# Design review: a two-helix minibinder against an Enterococcus ASCH domain protein

The target is an ASCH domain-containing protein from Enterococcus, and the sequence used here may be one domain of it. Every structure, contact and change in binding described below is computed; none has been measured in the laboratory.

Target sequence: MNEQAKKYWKEFWQGEFPPTNVTAEQWGWEGTPMADELADLILKGIKTASCSSYDECLYYDEAPLSKIGSYTIVLNSKDEPVGIIKYTDMTVMPMNEVTEEIARAEGEGDLSYDYWYKVHKKFFRELLPQIGKEFYEEIPLAVERFELINAKEMS

The site combines helices, a strand edge and loops. Its aromatic and greasy surface includes Trp27 and Trp29 in a loop, and Met34, Tyr59, Tyr60, Tyr115, Trp116 and Phe123 in helices. Acidic residues are scattered among them: Glu25, Glu30, Glu37, Glu56, Asp61, Glu62, Glu106, Glu108 and Glu126. Lys118, His120 and Lys122 add a smaller basic patch.

The binder is a 64-residue minibinder whose two helices both face this site.

Starting design: MSEEREERREELRRQLERALRLAKRASEAYDRLPDSDPEDRAYLRAALRNASQEIRRIRRRLAR

Backbone model:
């Protein structure tokens, strides 16, 4: 974590021992307007979920279930802390069992399931062959849920 | 370092290089689309988010 994120983390837990299960990350692509856009969706409570390929997690020896109860400091495109999220749930489910509520919680586009499905189907059809897998309607997704714990006041 | 470990690390390095190239192309396309089709913009956003996660995963794996 950079020094600004360390200072912010320490200040937020003032009077308590800060948890050690924390990361600091820009969402989307680092140093670009996308990081600001995704941070804004999180800060407004529009984005409260993230879906990824469970096959990809296993391919890279990741343990997504271990994220429950952990924290992420959300950074803007300038690497400045703007908020804190806490992961509250992780479920592995078939892609065709993703609900309208989950699709809306991803915060993308018009927030509809049809939009979410179209975008993610196209993406996973391109991603999965790269790890020796193929797309099918029931591919396992890691569905992560999180809540905004603090929005760093900017003004 | 075992032969198996070095082969896996080389594979990870190739995957990292590919992911960085794709992310660079997607980022450039994303910057050019602010006034275009919302579906294409959202697709590029999702692609970049997943590429960022993949790159982080590869880097963590290489650090082990």
């Amino acid at each position: 974590m950079n020094e600004q994120a360390k200072k912010y983390w320490k200040e937020f837990w003032q009077g308590e021992f800060p948890p050690t299960n924390v990361t600091a990350e820009q969402w989307g692509w680092e140093g670009t307007p996308m990081a600001d856009e995704l941070a804004d969706l999180i800060l407004k409570g529009i984005k409260t979920a993230s879906c990824s390929s469970y096959d990809e997690c296993l391919y890279y020896d990741e343990a997504p279930l271990s994220k429950i109860g952990s924290y992420t400091i959300v950074l803007n495109s300038k690497d400045e802390p703007v908020g804190i999220i806490k992961y509250t749930d992780m479920t592995v489910m078939p892609m065709n069992e993703v609900t309208e509520e989950i699709a809306r919680a991803e915060g993308e586009g018009d927030l509809s399931y049809d939009y979410w499905y179209k975008v993610h189907k196209k993406f996973f059809r391109e991603l999965l062959p790269q790890i020796g897998k193929e797309f099918y309607e029931e591919i396992p997704l890691a569905v992560e849920r999180f809540e905004l714990i603090n929005a760093k006041e900017m003004s | 370092m075992s032969e198996e470990r070095e082969e896996r690390r080389e594979e990870l390095r190739r995957q990292l290089e590919r992911a960085l190239r794709l992310a660079k192309r997607a980022s450039e396309a994303y910057d050019r689309l602010p006034d275009s089709d919302p579906e294409d913009r959202a697709y590029l956003r999702a692609a970049l988010r997943n590429a960022s996660q993949e790159i982080r995963r590869i880097r963590r794996r290489l650090a082990r």

In the starting model, helix 1 reaches Tyr59, Tyr60 and Trp29, while helix 2 runs past Met34, Tyr115 and Phe123, with several arginines near the target's acids. This design is the first baseline.

## 1. Trial 1: N50Y and I58V

N50Y and I58V both fall in helix 2, and together they leave predicted affinity about level, so the baseline stays. Asn50 lies against target Phe123, and Ile58 against target Tyr60. Neither replacement is placed confidently by the model, so the contacts cannot say whether tyrosine adds anything beside Phe123 or whether the slightly smaller valine still covers Tyr60.

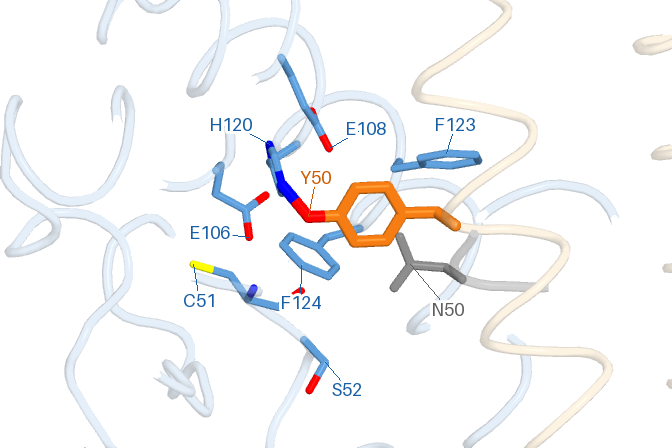
Close-up of N50Y, with the old side chain gray, the new one orange and target residues, including Glu106, His120 and Phe123, blue. The close-ups each come from a single predicted structure, whose polar contacts are dashed; the text goes by what most predictions agree on, which may be fewer bonds.

## 2. Trial 2: R45Y and R56E

R45Y and R56E replace two helix 2 arginines, and predicted affinity is essentially unchanged; the baseline is kept. Arg45 touches target Met34 and forms salt bridges with Glu37 and Glu108, while Arg56 pairs with Glu25. Swapping Arg56 for glutamate puts a negative charge where a positive one faced an acid, which looks unfavorable on paper. Yet the pair is level, and with both new side chains poorly defined, the contacts do not explain why.

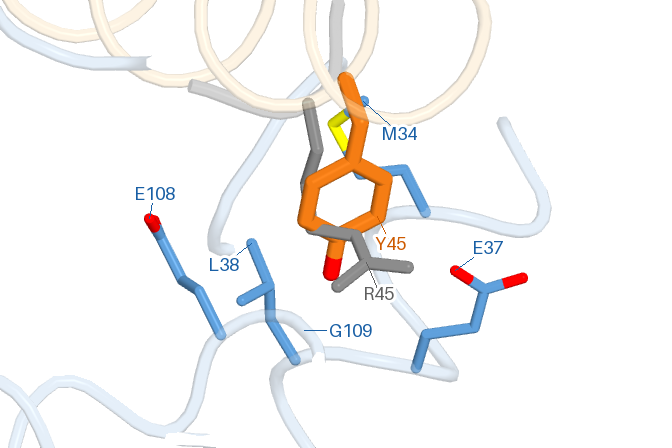
Close-up of R45Y beside target Met34, Glu37 and Glu108.

## 3. Trial 3: R41N

With R41N, early in helix 2, predicted affinity does not move appreciably, and the baseline carries on. Arg41 makes only slight contact with target Glu37, and Asn41 makes no lasting contact at all. Elsewhere, binder Arg57 picks up a salt bridge with Glu62. The likely reason for the level result is that little interaction existed here to lose.

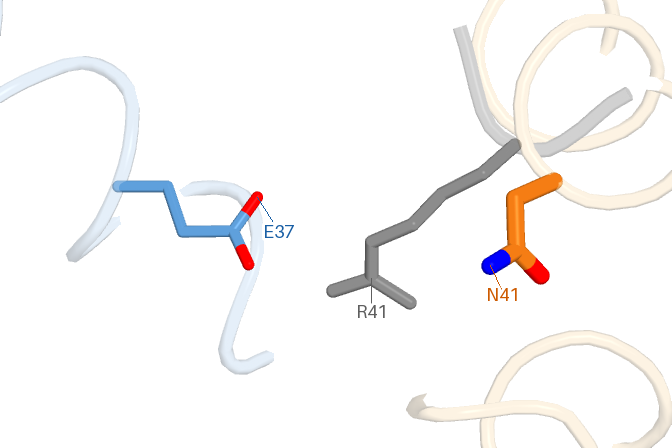
Close-up of R41N beside target Glu37.

## 4. Trial 4: D31L and R61A

D31L, at the end of helix 1, and R61A, near the end of helix 2, give a predicted affinity close to the baseline's, which remains in place. Asp31 has no steady partner, whereas Leu31 rests on target Pro33. Arg61 only grazes Tyr60 and Asp61, and Ala61 keeps just the slight touch on Tyr60. Nearby, Arg64 trades its salt bridge with Asp61 for a hydrogen bond to the backbone of Tyr60. The small gains and losses may cancel.

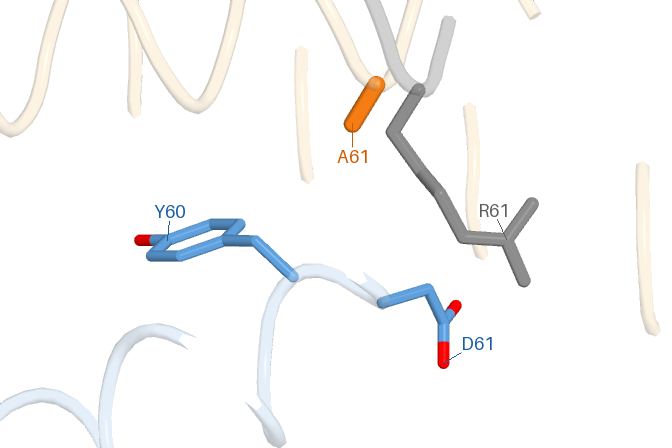
Close-up of R61A beside target Tyr60 and Asp61.

## 5. Trial 5: E39L and E54D

Combining E39L and E54D, both in helix 2, makes predicted affinity higher, and the pair becomes the new baseline. The contacts do not make the reason obvious. Glu39 has a salt bridge with target Lys118, and Leu39 finds no steady contact in its place. Glu54 hydrogen-bonds to Tyr60 while sitting near the like-charged Glu56; the shorter Asp54 still lies against Tyr60 and still sits near Glu56. Since the mutations are made together, neither can claim the gain.

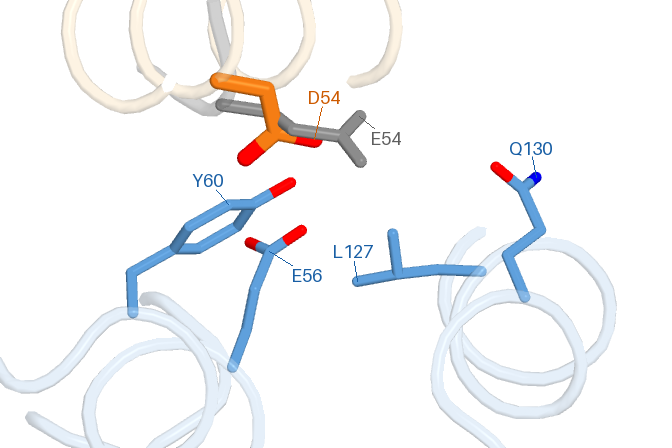
Close-up of E54D beside target Glu56, Tyr60, Leu127 and Gln130.

## 6. Trial 6: L48V

L48V, in the middle of helix 2, yields about the same predicted affinity, so the baseline is retained. Leu48 lies against target Trp29 and Met34. Val48 keeps both neighbors and also meets Gly28, while binder Ser52 loses its contact with Trp29. A plausible reading is that one greasy side chain substitutes for another with little net effect.

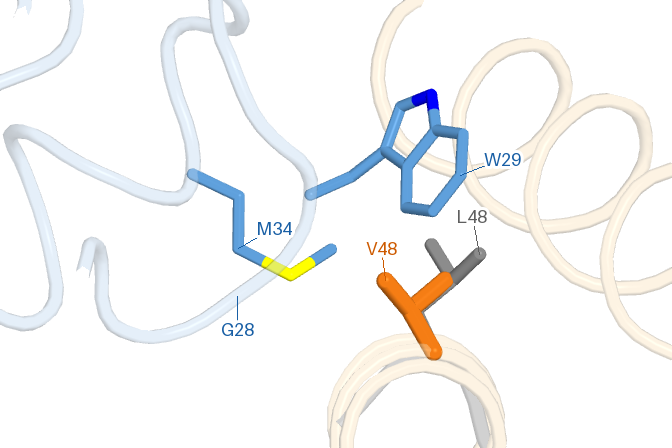
Close-up of L48V beside target Gly28, Trp29 and Met34.

## 7. Trial 7: L20F

L20F, in helix 1, brings no clear change in predicted affinity, and the baseline stands. Leu20 has no steady contact with the target, whereas Phe20 settles against Trp29. An added aromatic contact might be expected to help, but the prediction shows no such benefit, and the contacts do not reveal what offsets it.

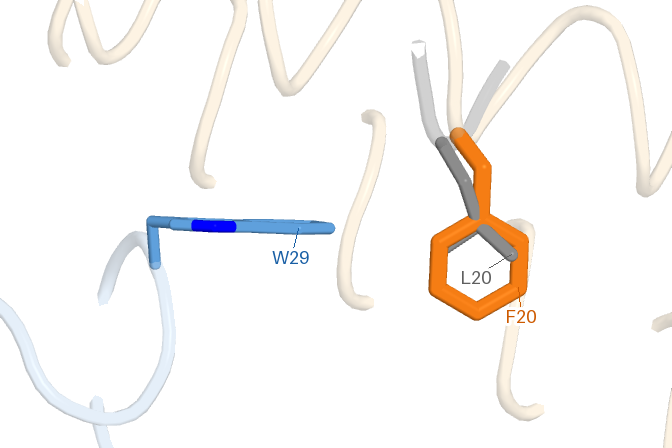
Close-up of L20F beside target Trp29.

## 8. Trial 8: R45Y

R45Y appears here alone, and predicted affinity is lower; the baseline keeps Arg45. That arginine touches target Met34 and bridges to Glu37 and Glu108. Tyrosine cannot form those salt bridges, but it is not placed confidently, so its actual surroundings are unclear. In trial 2 the same mutation, paired with R56E on an earlier baseline, came out level, so the cost may depend on the rest of the binder.

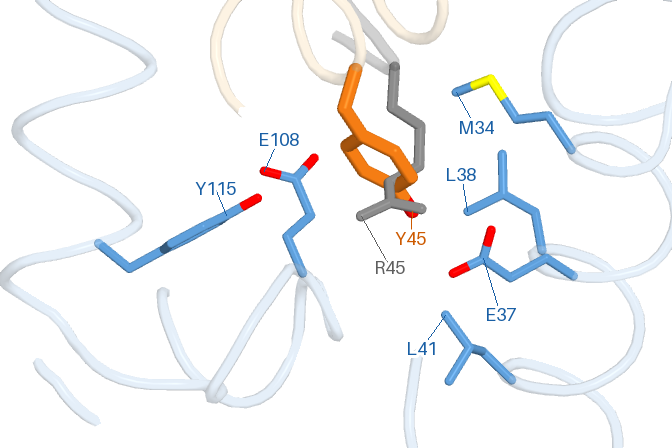
Close-up of R45Y beside target Met34, Glu37, Glu108 and Tyr115.

## 9. Trial 9: A42Y

A42Y, in the first part of helix 2, takes predicted affinity much higher and becomes part of the baseline. Ala42 touches only target Tyr115. Tyr42 instead lies among Glu108, Trp116, Val119 and His120, while binder Leu39 now covers Tyr115. The probable reason is size and aromaticity: the larger ring fills a region, lined partly by greasy and aromatic residues, that alanine is too small to cover.

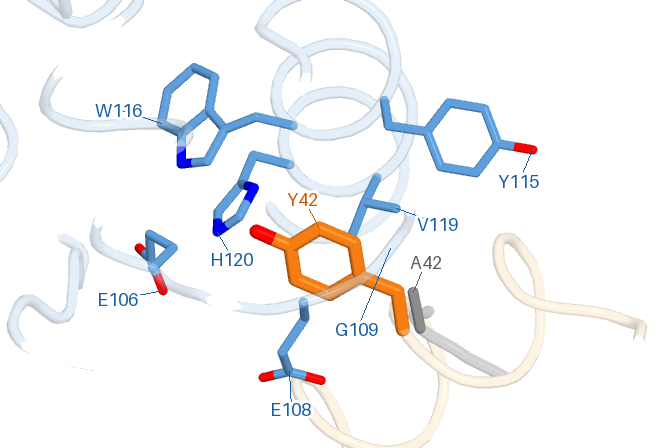
Close-up of A42Y beside target Glu108, Trp116, Val119 and His120.

## 10. Trial 10: Y30F and R49Y

Y30F in helix 1 and R49Y in helix 2 together make predicted affinity much lower, and neither is kept. Tyr30 lies against target Met34 and hydrogen-bonds to Glu37; Phe30 holds on to Met34 but loses Glu37. Arg49 rests on Trp27 and Gly28, near the like-charged Lys47, and Tyr49 keeps the same two neighbors. The lost hydrogen bond to Glu37 may contribute, but the trial cannot separate the two mutations.

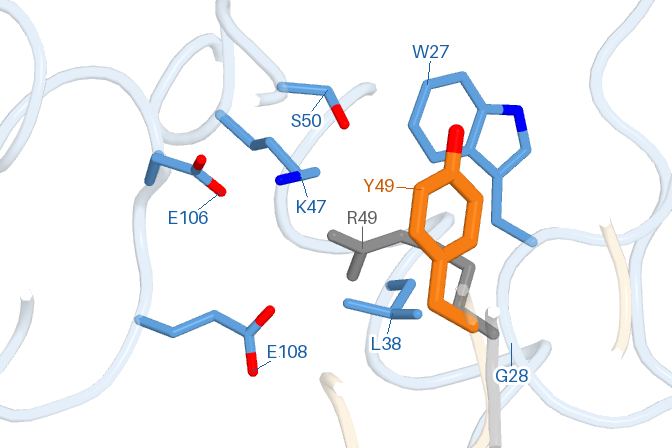
Close-up of R49Y beside target Trp27, Gly28, Lys47 and Glu106.

## 11. Trial 11: R45S

Position 45 in helix 2 changes again, now as R45S, and predicted affinity is roughly equal to the baseline's, which stays. Arg45 has salt bridges with target Glu37 and Glu108. Ser45 gives these up but still touches Met34 and hydrogen-bonds to Glu108, while binder Arg49 gains a salt bridge with Glu106. That remaining polar link and the new salt bridge may make up for the missing charge.

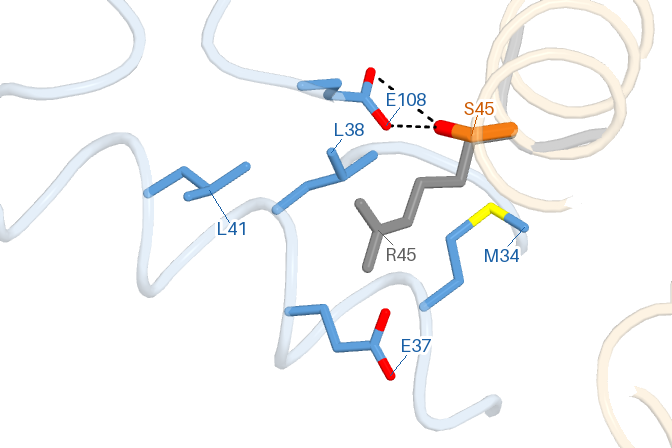
Close-up of R45S beside target Met34, Glu37 and Glu108.

## 12. Trial 12: Y42K

Y42K replaces the helix 2 tyrosine introduced in trial 9, and predicted affinity is much lower, so the baseline keeps Tyr42. The tyrosine lies against target Glu108, Trp116, Val119 and His120; the lysine has no confident placement. Although a positive charge could in principle suit Glu108, lysine has no aromatic ring to offer the neighboring surface, which probably matters more here.

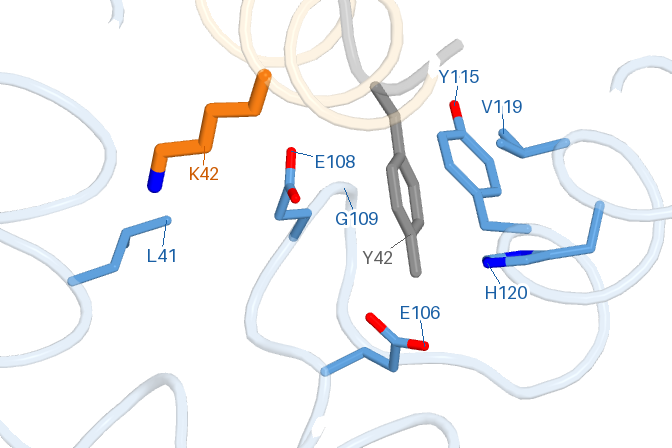
Close-up of Y42K, with the variant laid onto the earlier design's pose, beside target Glu108, Tyr115, Val119 and His120.

## 13. Trial 13: A23L

A23L, on helix 1, results in lower predicted affinity, and Ala23 remains in the baseline. Both alanine and leucine touch target Trp29. With leucine, however, binder Leu48, Ser52 and Ile55 on helix 2 all lose their contacts with that tryptophan, and only Ser27 gains one. The bulkier side chain may crowd out the neighbors that share Trp29.

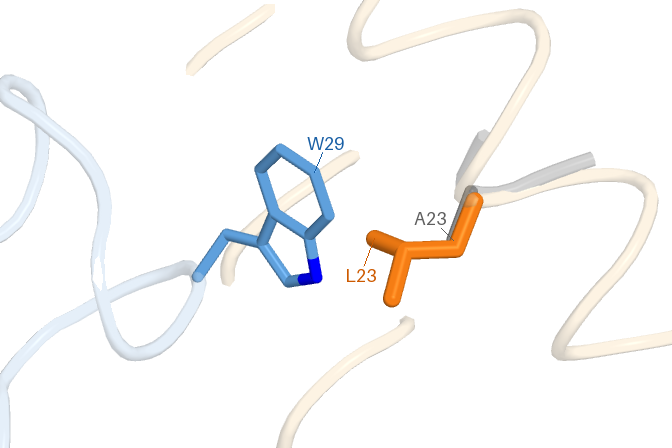
Close-up of A23L beside target Trp29.

## 14. Trial 14: A46V

A46V, in helix 2, gives higher predicted affinity and joins the baseline. Ala46 makes only slight contact with target Val119 and Phe123, whereas Val46 lies firmly against both. Binder Ile58 loosens from Tyr60 in the same model, a loss that does not prevent the overall gain. The extra greasy surface facing two greasy residues is the likely reason.

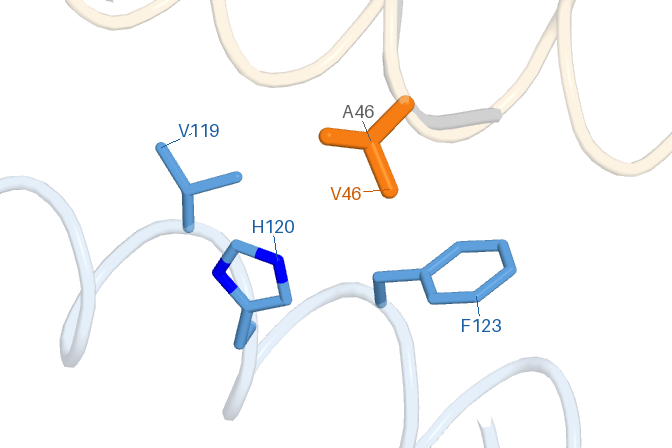
Close-up of A46V beside target Val119, His120 and Phe123.

## 15. Trial 15: A51F and I58P

A51F and I58P, both in helix 2, send predicted affinity much lower, leaving the baseline as it was. Ala51 brushes target Trp29 and Ile58 brushes Tyr60; neither new side chain is confidently placed. Proline generally disrupts a helix when inserted within it, so I58P is a plausible source of harm, but the large new ring at position 51 could also contribute.

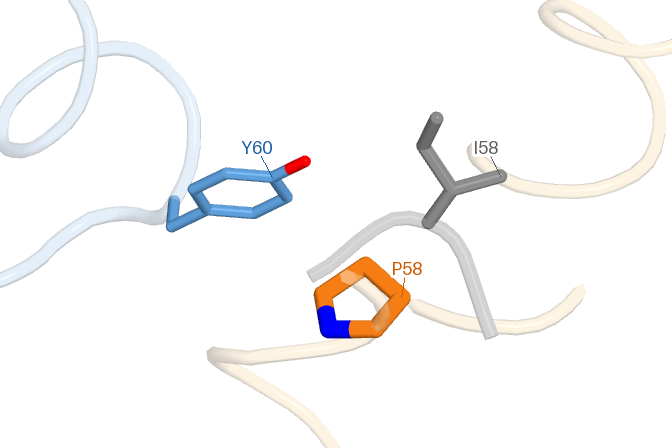
Close-up of I58P beside target Tyr60.

## 16. Trial 16: L39R and Y43E

L39R and Y43E, near the start of helix 2, together produce lower predicted affinity, and the baseline is unchanged. Leu39 lies against target Tyr115 and Lys118; Arg39 keeps Tyr115, adding a hydrogen bond from its own backbone, but loses Lys118. Tyr43 touches Val119, Lys122 and Phe123 and hydrogen-bonds to Glu126. Glu43 gains a salt bridge with Lys122 but loses Phe123 and Glu126. Losing the aromatic ring beside Phe123 may outweigh the new charge pair, though the mutations' effects are not separated.

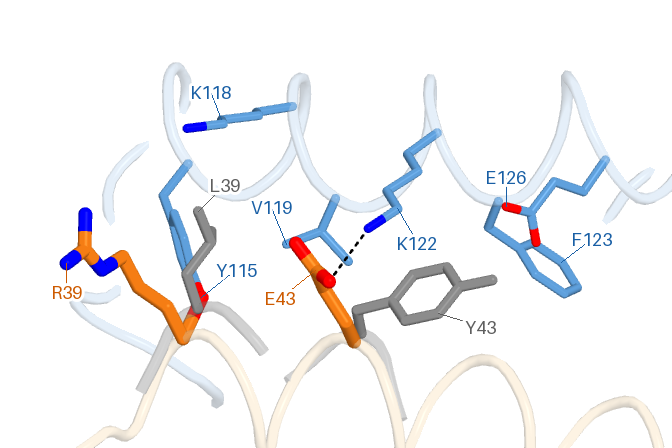
Close-up of Y43E and L39R beside target Tyr115, Lys118, Lys122, Phe123 and Glu126.

## 17. Trial 17: L48A and R57K

L48A and R57K, both on helix 2, raise predicted affinity as a pair and enter the baseline. Locally, contacts shrink: Ala48 keeps target Met34 but loses Trp29, and Lys57 stays against Tyr60 and Glu62 without the salt bridges Arg57 made to Glu56 and Glu62. On helix 1, Arg8 gains a hydrogen bond to the backbone of Tyr59 and a salt bridge with Asp61, and Glu11 gains a hydrogen bond to Tyr59. These new polar contacts may explain the gain, but credit cannot be divided between the mutations.

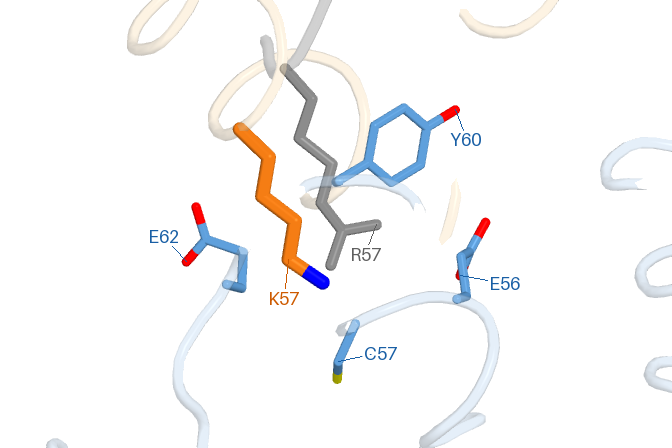
Close-up of R57K beside target Glu56, Cys57, Tyr60 and Glu62.

## 18. Trial 18: A23G and A47V

A23G on helix 1 and A47V on helix 2 lead jointly to higher predicted affinity, and both are carried forward. Gly23 only skims target Trp29, where Ala23 made fuller contact. Val47 continues to lie against Phe123, as Ala47 did, with more greasy surface to offer. That added surface may help, but the trial does not show which mutation matters.

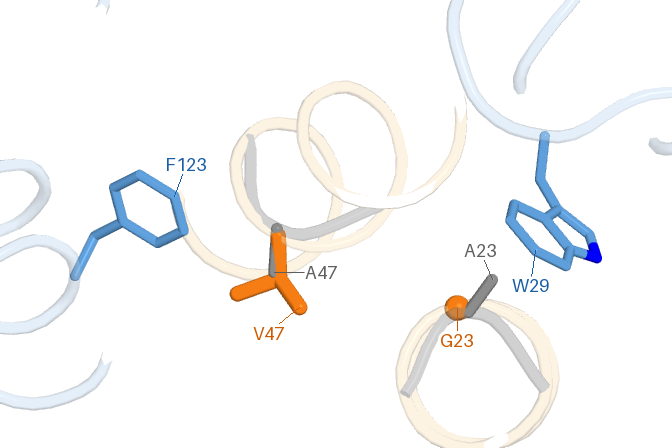
Close-up of A47V and A23G beside target Trp29 and Phe123.

## 19. Trial 19: R45S

R45S is tried on the updated helix 2, and predicted affinity again shows no real difference, so Arg45 stays in the baseline. Arg45 touches target Met34 and Leu38 and has a salt bridge with Glu108. Ser45 retains only a hydrogen bond to Glu108, while binder Asp31 gains contact with Pro33 and Ser52 hydrogen-bonds to the backbone of Gly28. Those small gains may balance the lost contacts.

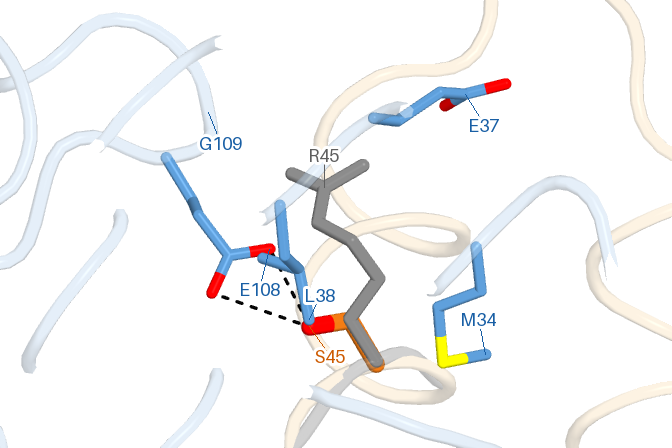
Close-up of R45S beside target Met34, Glu37, Leu38 and Glu108.

## The best design

The overall best is the baseline set in trial 18. It carries E39L, E54D, A42Y, A46V, L48A, R57K, A23G and A47V, and its predicted affinity is much higher than the starting design's.

Final design: MSEEREERREELRRQLERALRLGKRASEAYDRLPDSDPLDRYYLRVVARNASQDIRKIRRRLAR

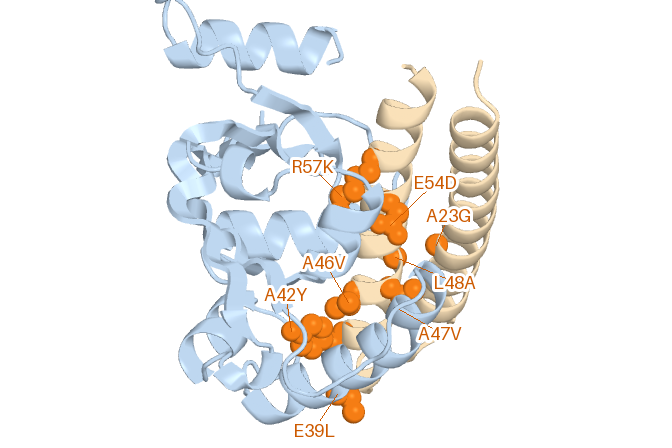
The whole final complex, with the target pale blue, the binder pale orange and the side chains that differ from the start shown as orange spheres.

## What this target wants from a binder

The predictions most clearly favor a large aromatic side chain at position 42, among Glu108, Tyr115, Trp116, Val119 and His120. Tyrosine there is much better than alanine or lysine, each comparison made with a single mutation. Next to it, valine at position 46 is favored over alanine against Val119 and Phe123. Valine at 47 and tyrosine at 43 also face Phe123, but their support comes only from paired mutations.

Around Trp29, restraint looks wiser than bulk. Leucine at position 23 is predicted to be worse than alanine, and glycine is part of a pair that helps. At position 48, valine matches leucine, and alanine appears in another favorable pair, so a large side chain does not seem necessary.

The acidic residues invite basic or hydrogen-bonding partners, but not every charge pair is essential. At position 45, serine matches arginine twice, while tyrosine is worse when tested alone. Keeping Tyr30, which hydrogen-bonds to Glu37, and Arg49 is prudent, because changing them together is very costly. Position 57 accepts lysine near Glu62 in a favorable pair, and position 39 carries leucine in the best design even though the glutamate it replaced had a salt bridge with Lys118.

The predictions advise against lysine at 42 and leucine at 23. Proline at 58 together with phenylalanine at 51 is also best avoided, though which does the damage remains open.